# Recognition of a DUF4397 domain-containing protein by a minibinder

The target is a DUF4397 domain-containing protein from Pseudarcicella hirudinis.

Target sequence: MCTYKTSDTVTIAQSQKAITFQKGEKFCRIPLVFSGNSPLKTNIKSLLVFEQVTVDPLPEGVYEIYLVNNSKNEKKVFSAKSRDFINVLDLYNLSDKPIVINISNSIQQLGLQNKSLSELSVVIFFNGNVLPDKRKVRHNSKLSIGRIRLVQEC

Starting binder sequence: MDIIEELEKKSEELLEKVKNGEKKLSLDELEKEAFSNIDEVSDYNELKAVILIGMQFALYLARYQKEKGEDNDGAIKVIKKLAEALYKLEQ

Backbone model:
């Protein structure tokens, strides 16, 4: 339900601290804190916005993004075939603009529309799978993100 | 037969041939090998996974070429195209 006469964005939830994904770490879980009592609206775009992203050096694997509704710590198996999988960070087309991922389809597949959410986390997983020898490349980059925002846009 | 497993296997075989000097990949061949089955994938989540596997293959090739002192600009361009495709899929 988007009733605005002009296009606008509304921040639904965001990370609280700058994120550093250090060399050697396998994954990083970033809780999003909701900015009030605004539930997810239906029939509008949902976007995940990554601000102030830097990486050094360019990674030899991919950073996979997952959206988790109920954060259980521990031995989570991460797979791009999973419904929790959102997308990858596009570190190869970086600019001074934020990385913006449309997650509307993922919100729908996860059944999060029309629900009042109390907690949502973004998981960043470094997938170092190296074909063909199946050995995994270690996470040898430093990834920094100033802020992650969940927004809705009319 | 899982199309993702088949693609992984073909990518492994192709890369071994490149490592052994049996085959040299051009940018056109890399694009063909990475994406030959995309039109046959109808499941949205499976399509995302196929593109991701292509990115992982192109990343490995770019590293391999760099370590051999070879030009890897083609592999990097493929990586950029695949990342753009993943984002366009969400449009």
């Amino acid at each position: 339900m988007c009733t605005y006469k002009t296009s606008d964005t509304v921040t639904i939830a965001q990370s609280q601290k700058a994120i550093t994904f250090q060399k050697g770490e396998k994954f990083c879980r970033i809780p999003l804190v909701f900015s009030g009592n605004s539930p997810l609206k239906t029939n509008i775009k949902s976007l995940l916005v990554f601000e102030q992203v830097t990486v050094d050096p360019l990674p030899e694997g991919v950073y996979e993004i997952y959206l988790v509704n109920n954060s259980k710590n521990e031995k989570k198996v991460f797979s791009a075939k999973s419904r929790d999988f959102i997308n990858v960070l596009d570190l190869y087309n970086l600019s001074d603009k934020p990385i913006v991922i449309n997650i509307s389809n993922s919100i729908q597949q996860l059944g999060l529309q029309n629900k009042s959410l109390s907690e949502l986390s973004v998981v960043i997983f470094f997938n170092g799978n190296v074909l063909p020898d199946k050995r995994k490349v270690r996470h040898n980059s430093k990834l920094s993100i100033g802020r992650i925002r969940l927004v809705q846009e009319c | 037969m899982d199309i993702i497993e088949e693609l992984e296997k073909k990518s492994e075989e192709l890369l071994e041939k490149v490592k052994n000097g049996e085959k040299k990949l051009s940018l056109d061949e890399l694009e063909k090998e990475a994406f030959s089955n995309i039109d046959e994938v109808s499941d949205y989540n499976e399509l995302k996974a196929v593109i991701l596997i292509g990115m992982q293959f192109a990343l490995y090739l770019a590293r391999y070429q760099k370590e051999k002192g070879e030009d890897n600009d083609g592999a990097i361009k493929v990586i950029k195209k695949l990342a753009e495709a993943l984002y366009k899929l969400e449009q």

Every structure here is predicted, and every outcome comes from comparing modelled interfaces rather than from measurement.

## The faces of helices 3 and 4

If Glu12Arg/Lys48Phe/Leu86Met is made, the binder is predicted to bind worse than the starting design, which remains the incumbent, or best design so far. In the incumbent, binder Glu12 rests on target Pro132, and binder Leu86 on target Val88. Binder Lys48 lies against target Phe85 and hydrogen-bonds to the backbone of target Ile86. The variant has no reliable pose, so its contacts are unknown.

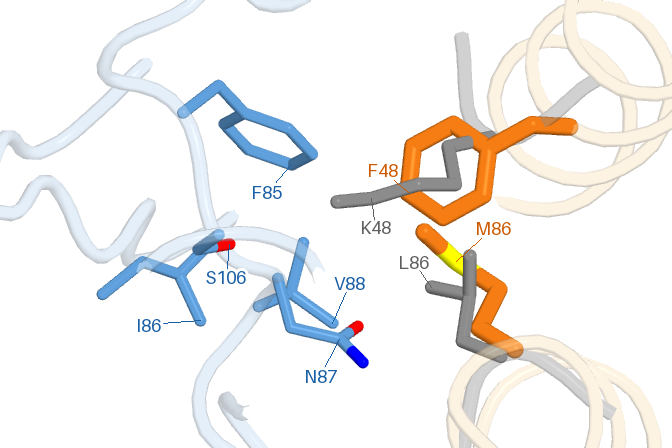
Lys48Phe/Leu86Met is shown with old side chains in gray, new ones in orange, and target residues, including Phe85, Ile86 and Val88, in blue. Here and below, any dashes link polar atoms that lie close in one sampled model; the discussion ignores those that don't recur across predictions.

The next design carries Glu12Thr/Lys48Phe, and the computed verdict is destabilizing for binding. Its placement is also uncertain. Phenylalanine cannot donate lysine's hydrogen bond to target Ile86, a plausible cost in both designs, although binder position 12 changes each time too.

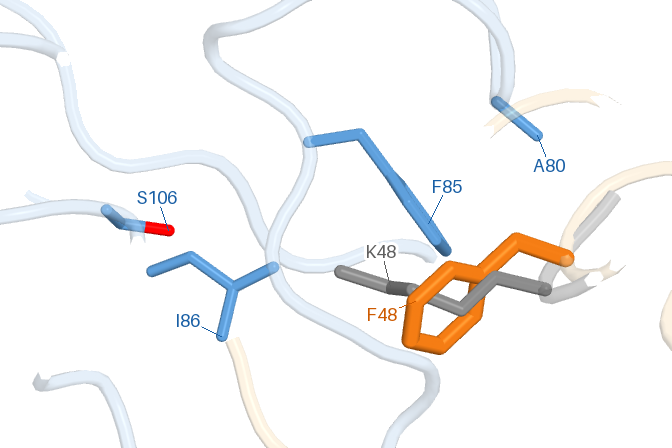
Lys48Phe is shown near target Ala80, Phe85 and Ile86.

The complex bearing Tyr60Glu/Arg63Lys is predicted to be looser than the incumbent's. Binder Tyr60 originally covers target Val130 and Leu131, while binder Arg63 forms a salt bridge with target Glu60. No dependable pose emerges. Lysine keeps the positive charge, so a carboxylate facing two nonpolar side chains seems the likelier problem.

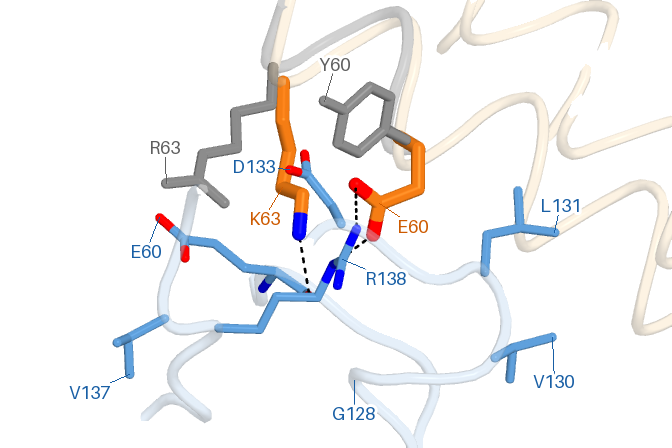
Tyr60Glu/Arg63Lys is shown with target Glu60, Val130 and Leu131.

With Arg63Glu/Leu86Phe, binding is expected to decrease sharply. The binder cannot be placed with confidence. Reversing the charge opposite target Glu60 probably turns attraction into repulsion, and the larger ring may also fit poorly beside target Val88.

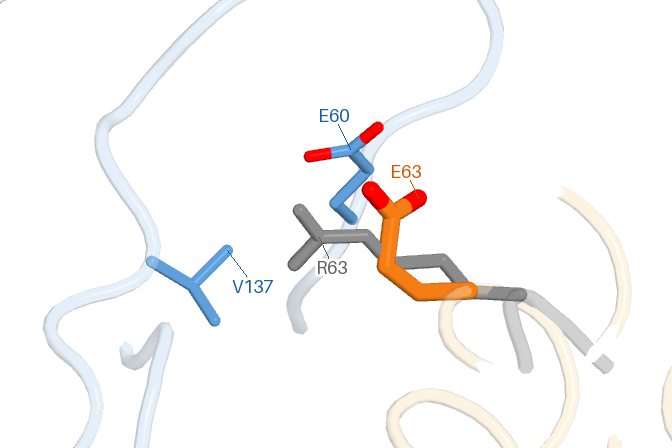
Arg63Glu is shown with target Glu60 and Val137.

If Glu84Asn/Leu86Arg is engineered in, the target is predicted to find the binder a far looser partner. Binder Glu84 only grazes target Asn93 in the incumbent, so suspicion falls on the charged arginine replacing leucine beside nonpolar target Val88. There is no trustworthy pose to confirm this.

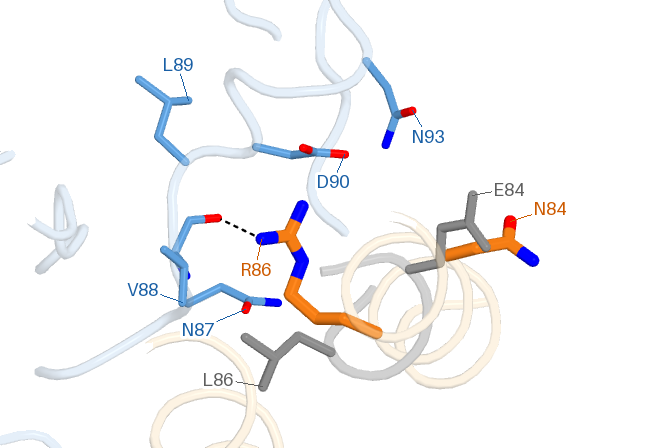
Glu84Asn/Leu86Arg is shown with target Asn87, Val88 and Asn93.

If Tyr44Leu/Gln56Ala is made, the binder is expected to bind about equally well, and the incumbent stays. Binder Tyr44 lies against target Asn105 and Gln109, whereas leucine only brushes Asn105. Binder position 56 trades a hydrogen bond to target Asn127 for contact with target Val130, and binder Leu86 slips off target Val88. Neither replaced side chain appears essential.

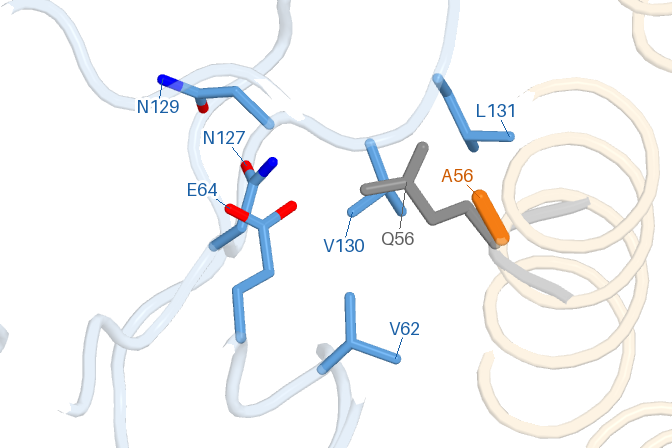
Gln56Ala is shown with target Val62, Asn127 and Val130.

## The target loops around Lys81, Tyr92 and Val130

For Glu5Asp/Ile76Tyr/Glu90Asp, the computed verdict is stabilizing, and all three edits pass into a new incumbent. Two binder positions without steady contacts acquire them: Asp5 forms a salt bridge with target Lys81, and Tyr76 meets the ring of target Tyr92. Binder Asp90 keeps the packing and backbone hydrogen bond with target Asn102 but loses the bond to target Asn105.

Elsewhere, binder Arg63 gains target Val137, while binder Tyr44 and Leu86 lose their packing against target Gln109 and Val88, respectively. The new charge pair and aromatic contact plausibly outweigh the losses, though no edit is isolated.

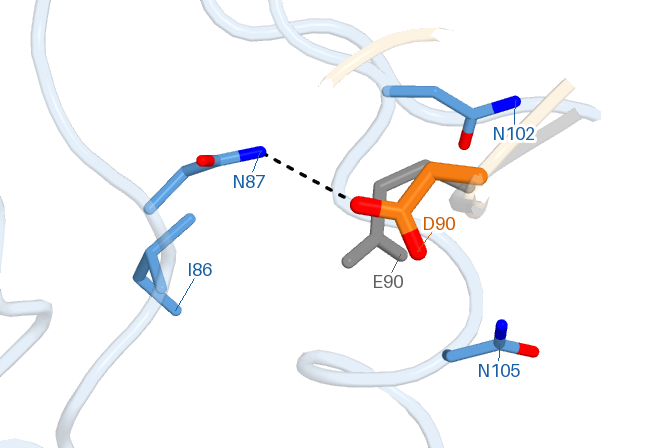
Glu90Asp is shown with target Asn87, Asn102 and Asn105.

The modelled complex bearing Tyr60Arg/Ile79Ala/Glu84Gln is about as tight as the incumbent's, and the edits are not kept. Binder Arg60 exchanges tyrosine's contact with target Leu131 for one with Asn129 and a hydrogen bond to the Val130 backbone. Binder Ala79 no longer reaches target Tyr92, and binder Gln84 only skims target Asn93. New packing by binder Leu52 and Met55 may help offset these and other losses.

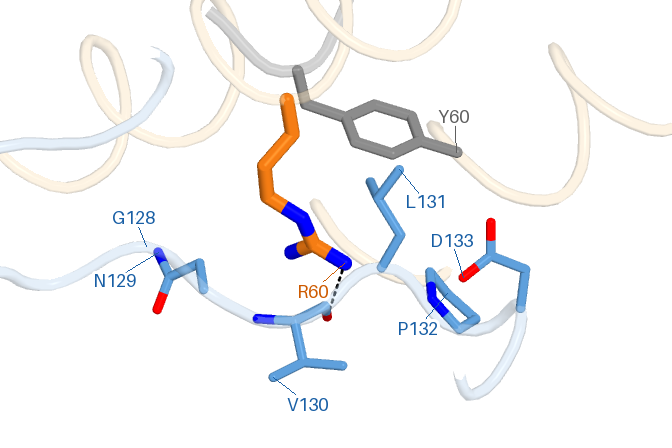
Tyr60Arg is shown with target Asn129, Val130 and Leu131.

## Helix 4 against the target's strands

With Leu86Phe/Asp90Met, binding is expected to decrease. Binder Phe86 sits against target Val88 more fully than leucine does, but binder Met90 moves to target Asn87, giving up the backbone hydrogen bond to target Asn102. Binder Tyr87 also swaps its bond to the target backbone at Val88 for one at Val100. This rearrangement may cost more than the added packing returns.

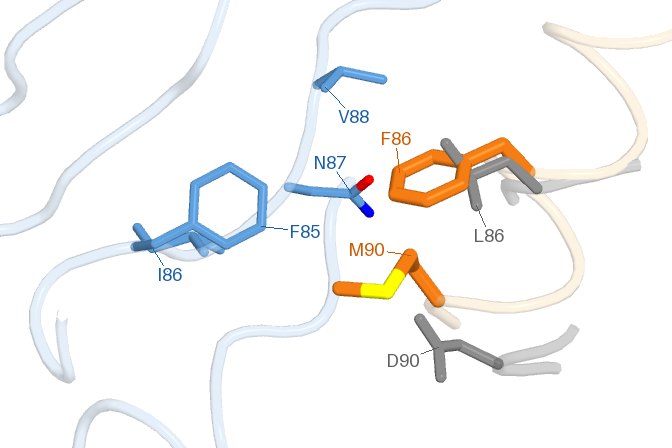
Leu86Phe/Asp90Met is shown near target Asn87 and Val88, with the old binder laid onto the new pose.

Engineering in Met55Leu/Ala83Lys/Asp90Gln gives a predicted partner that is far looser. In the incumbent, binder Met55 touches target Val88 and Tyr92, binder Ala83 faces target Asp90, and the binder's own Asp90 holds target Asn102. Lysine might seem suited to the target's aspartate, yet no credible pose results, and the contacts cannot identify the cause.

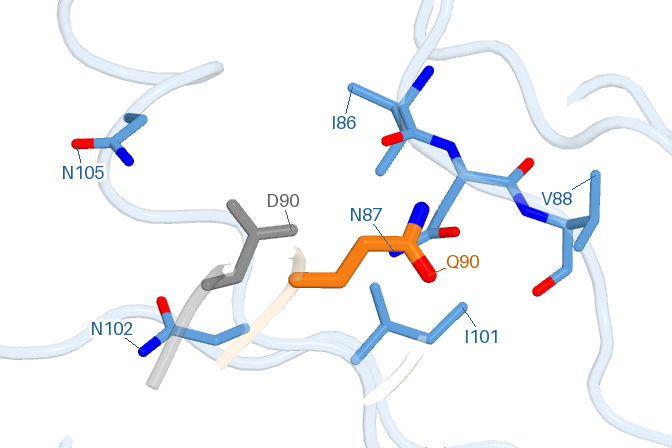
Asp90Gln is shown near target Asn102 and Asn105, with the variant laid onto the earlier design's pose.

## Helix 1 beside target Pro132

If Glu12Phe/Leu15Ile/Glu67Tyr is made, predicted binding is about the same, and the incumbent stands. Binder Phe12 keeps target Pro132 and adds Asp133, while binder Ile15 keeps Pro132 but leaves target Leu131. Salt bridges from binder Glu67 to target Arg135 and from binder Lys19 to target Asp133 disappear. They may be worth little, or the new ring may compensate.

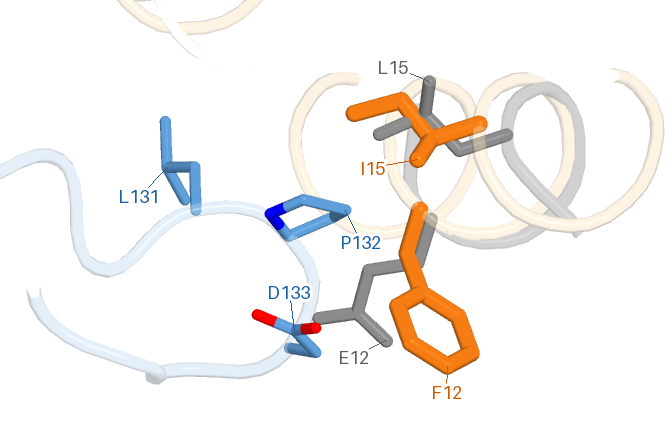
Glu12Phe/Leu15Ile is shown with target Leu131, Pro132 and Asp133.

## The surface around target Val62, Val88 and Asp90

The change Gln56Ala/Leu86Gly/Asp90Asn is computed to be strongly destabilizing for binding. Binder Ala56 touches target Val130, as it did in an earlier neutral design, and binder Asn90 preserves the contacts with target Asn102. That leaves Gly86 as the main suspect. It makes a backbone hydrogen bond to target Asn87, but glycine offers no side chain to target Val88 and tends to weaken helices.

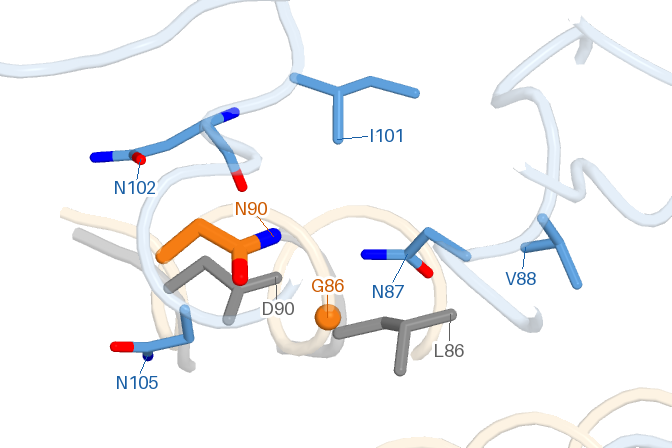
Leu86Gly/Asp90Asn is shown with target Asn87, Val88 and Asn102.

The complex bearing Gln56Lys/Ala83Ile is predicted to be far tighter, and this design becomes the incumbent. Binder Lys56 settles against target Val130, where glutamine made only glancing contacts. Binder Ile83 keeps target Asp90 and also reaches target Tyr92, and binder Leu86 regains target Val88. Binder Met55, Arg63 and Lys80 each shed some packing.

Fuller nonpolar contact is a reasonable explanation. Alanine at binder position 56 also touched Val130 in designs that brought no gain, so that contact alone is unlikely to account for the result, and the two edits cannot be separated.

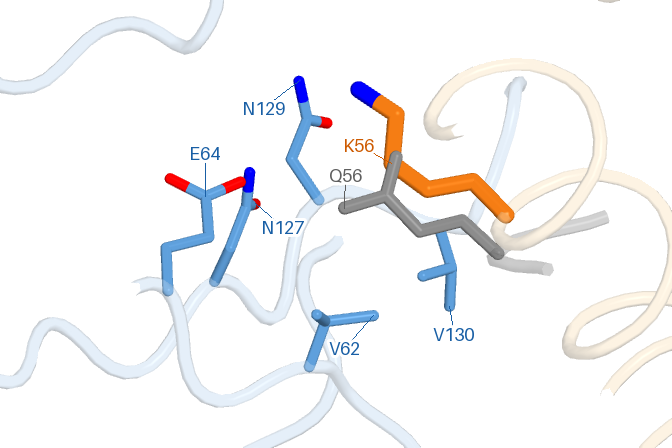
Gln56Lys is shown with target Glu64, Asn127 and Val130.

With Met55Gln/Gln91Asn, binding is expected to fall below the new incumbent's. Binder Met55 lies on target Val88, whereas glutamine only grazes it and target Val62. Binder Asn91 adds just a faint touch on target Asn102. A polar amide probably suits these valines less well than methionine's flexible, nonpolar chain.

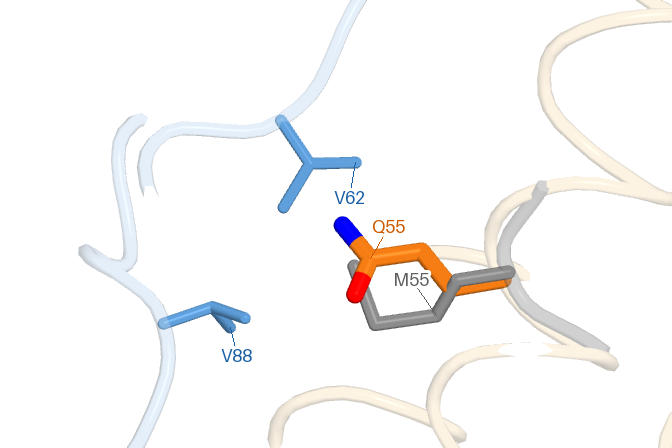
Met55Gln is shown with target Val62 and Val88.

If Glu70Leu/Leu86Gly is introduced, the target is predicted to find the binder a much looser partner. Binder position 70 has no steady target contact before or after. Binder Gly86 again replaces leucine's contact with target Asn87 and Val88 by a backbone hydrogen bond to Asn87. The same large loss with different accompanying edits strengthens the inference that the leucine matters.

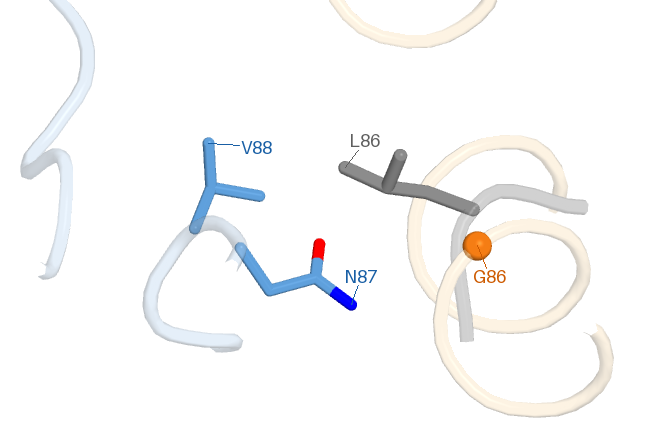
Leu86Gly is shown with target Asn87 and Val88.

If Ile79Val/Ile83Asn is made, the binder is expected to bind worse. Binder Val79 still touches target Tyr92, but binder Asn83 loses that ring and retains only target Asp90. The salt bridge from binder Arg63 to target Glu60 also breaks, although binder Leu59 and Tyr60 gain contacts. The result fits a preference for nonpolar bulk at position 83 without isolating it.

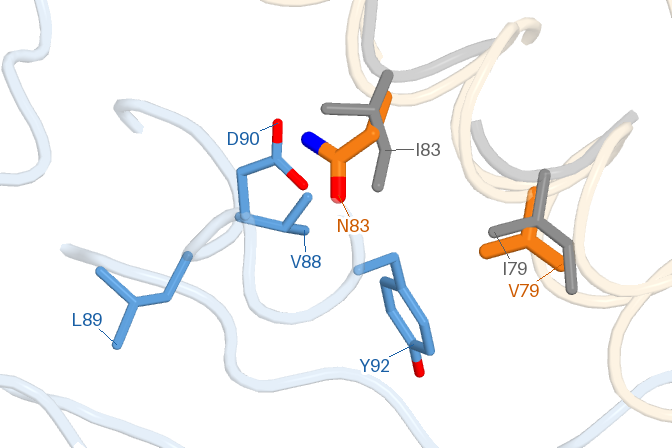
Ile79Val/Ile83Asn is shown with target Asp90 and Tyr92.

## Along helix 3, from target Gly61 to Gln109

For Tyr44Gln/Leu59Ser, the computed verdict is strongly destabilizing. Binder Gln44 scarcely reaches target Asn105. Binder Ser59 stays against target Gly61 and adds a hydrogen bond to its backbone, and binder Lys56 gains one to target Asn127. However, binder Leu15 and Tyr60 leave target Pro132, and binder Asn45 loses target Gln109. Since an earlier design tolerated replacing Tyr44, the loss of Leu59's bulk may be what unsettles the interface.

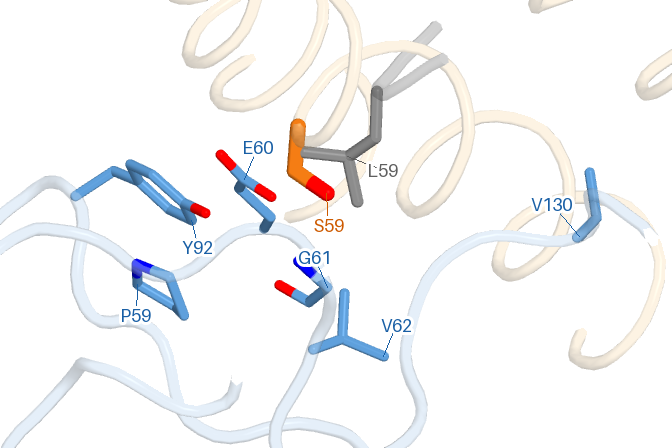
Leu59Ser is shown with target Glu60, Gly61 and Tyr92.

The complex bearing Leu15Ile/Asn45Gln/Gly74Pro is predicted to be looser than the incumbent's. Binder position 15 shifts from target Pro132 to Leu131. Binder Gln45 gives up the hydrogen bond to target Gln109 for bonds to the target backbone at Ser82 and Phe85, and binder Arg63 loses its salt bridge. Binder Pro74 makes no steady target contact but may distort helix 4. Any of the three edits could contribute.

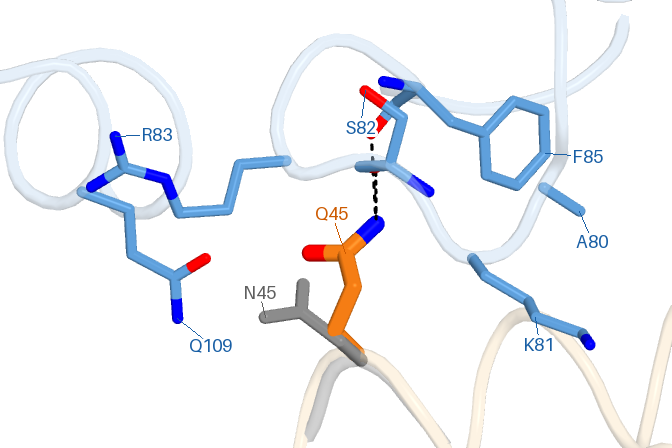
Asn45Gln is shown with target Ser82, Phe85 and Gln109.

## The interface as a whole

The best design carries Glu5Asp/Gln56Lys/Ile76Tyr/Ala83Ile/Glu90Asp. Its modelled interface is confident, and it is predicted to bind far better than the starting design.

Final binder sequence: MDIIDELEKKSEELLEKVKNGEKKLSLDELEKEAFSNIDEVSDYNELKAVILIGMKFALYLARYQKEKGEDNDGAYKVIKKLIEALYKLDQ

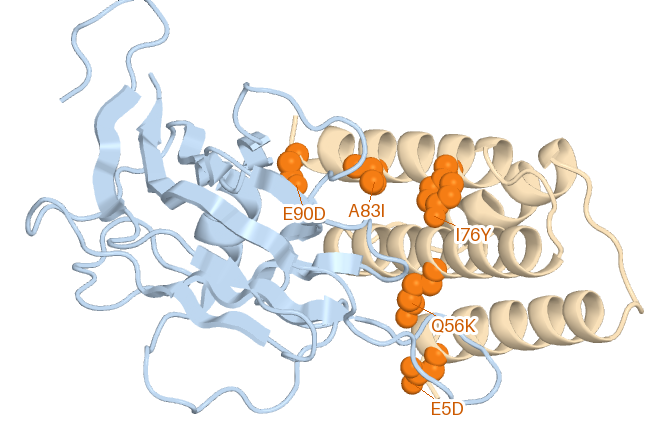
The whole final complex is shown with the target in pale blue, the binder in pale orange, and side chains that differ from the start as orange spheres.

The predictions favor nonpolar cover over the target's Val62, Val88 and Tyr92. Binder Leu52, Met55 and Leu86 serve the valines, binder Tyr76, Ile79 and Ile83 gather around the tyrosine, and binder Leu59 lies on target Gly61. Binder Tyr87 combines packing with hydrogen bonds to the target backbone at Val88 and Asp90, though neither it nor Leu52 is tested by an edit. Binder Lys56, Tyr60 and Leu15 lay long or bulky side chains along the target loop from Val130 to Pro132.

Around this surface, the favored design matches charges and polar groups: binder Asp5 with target Lys81, binder Arg63 with target Glu60, and binder Asn45 with target Gln109. Binder Lys48 bonds to the target backbone at Phe85 and Ile86, and binder Asp90 to target Asn102 and Asn105.

The predictions disfavor replacing binder Leu86, especially with glycine. They also weigh against polar residues at binder positions 55, 59 and 83, acids at 60 and 63, and phenylalanine at 48, although each lesson comes from combined edits. New hydrogen bonds gained at the expense of nonpolar packing repeatedly fail to improve predicted binding.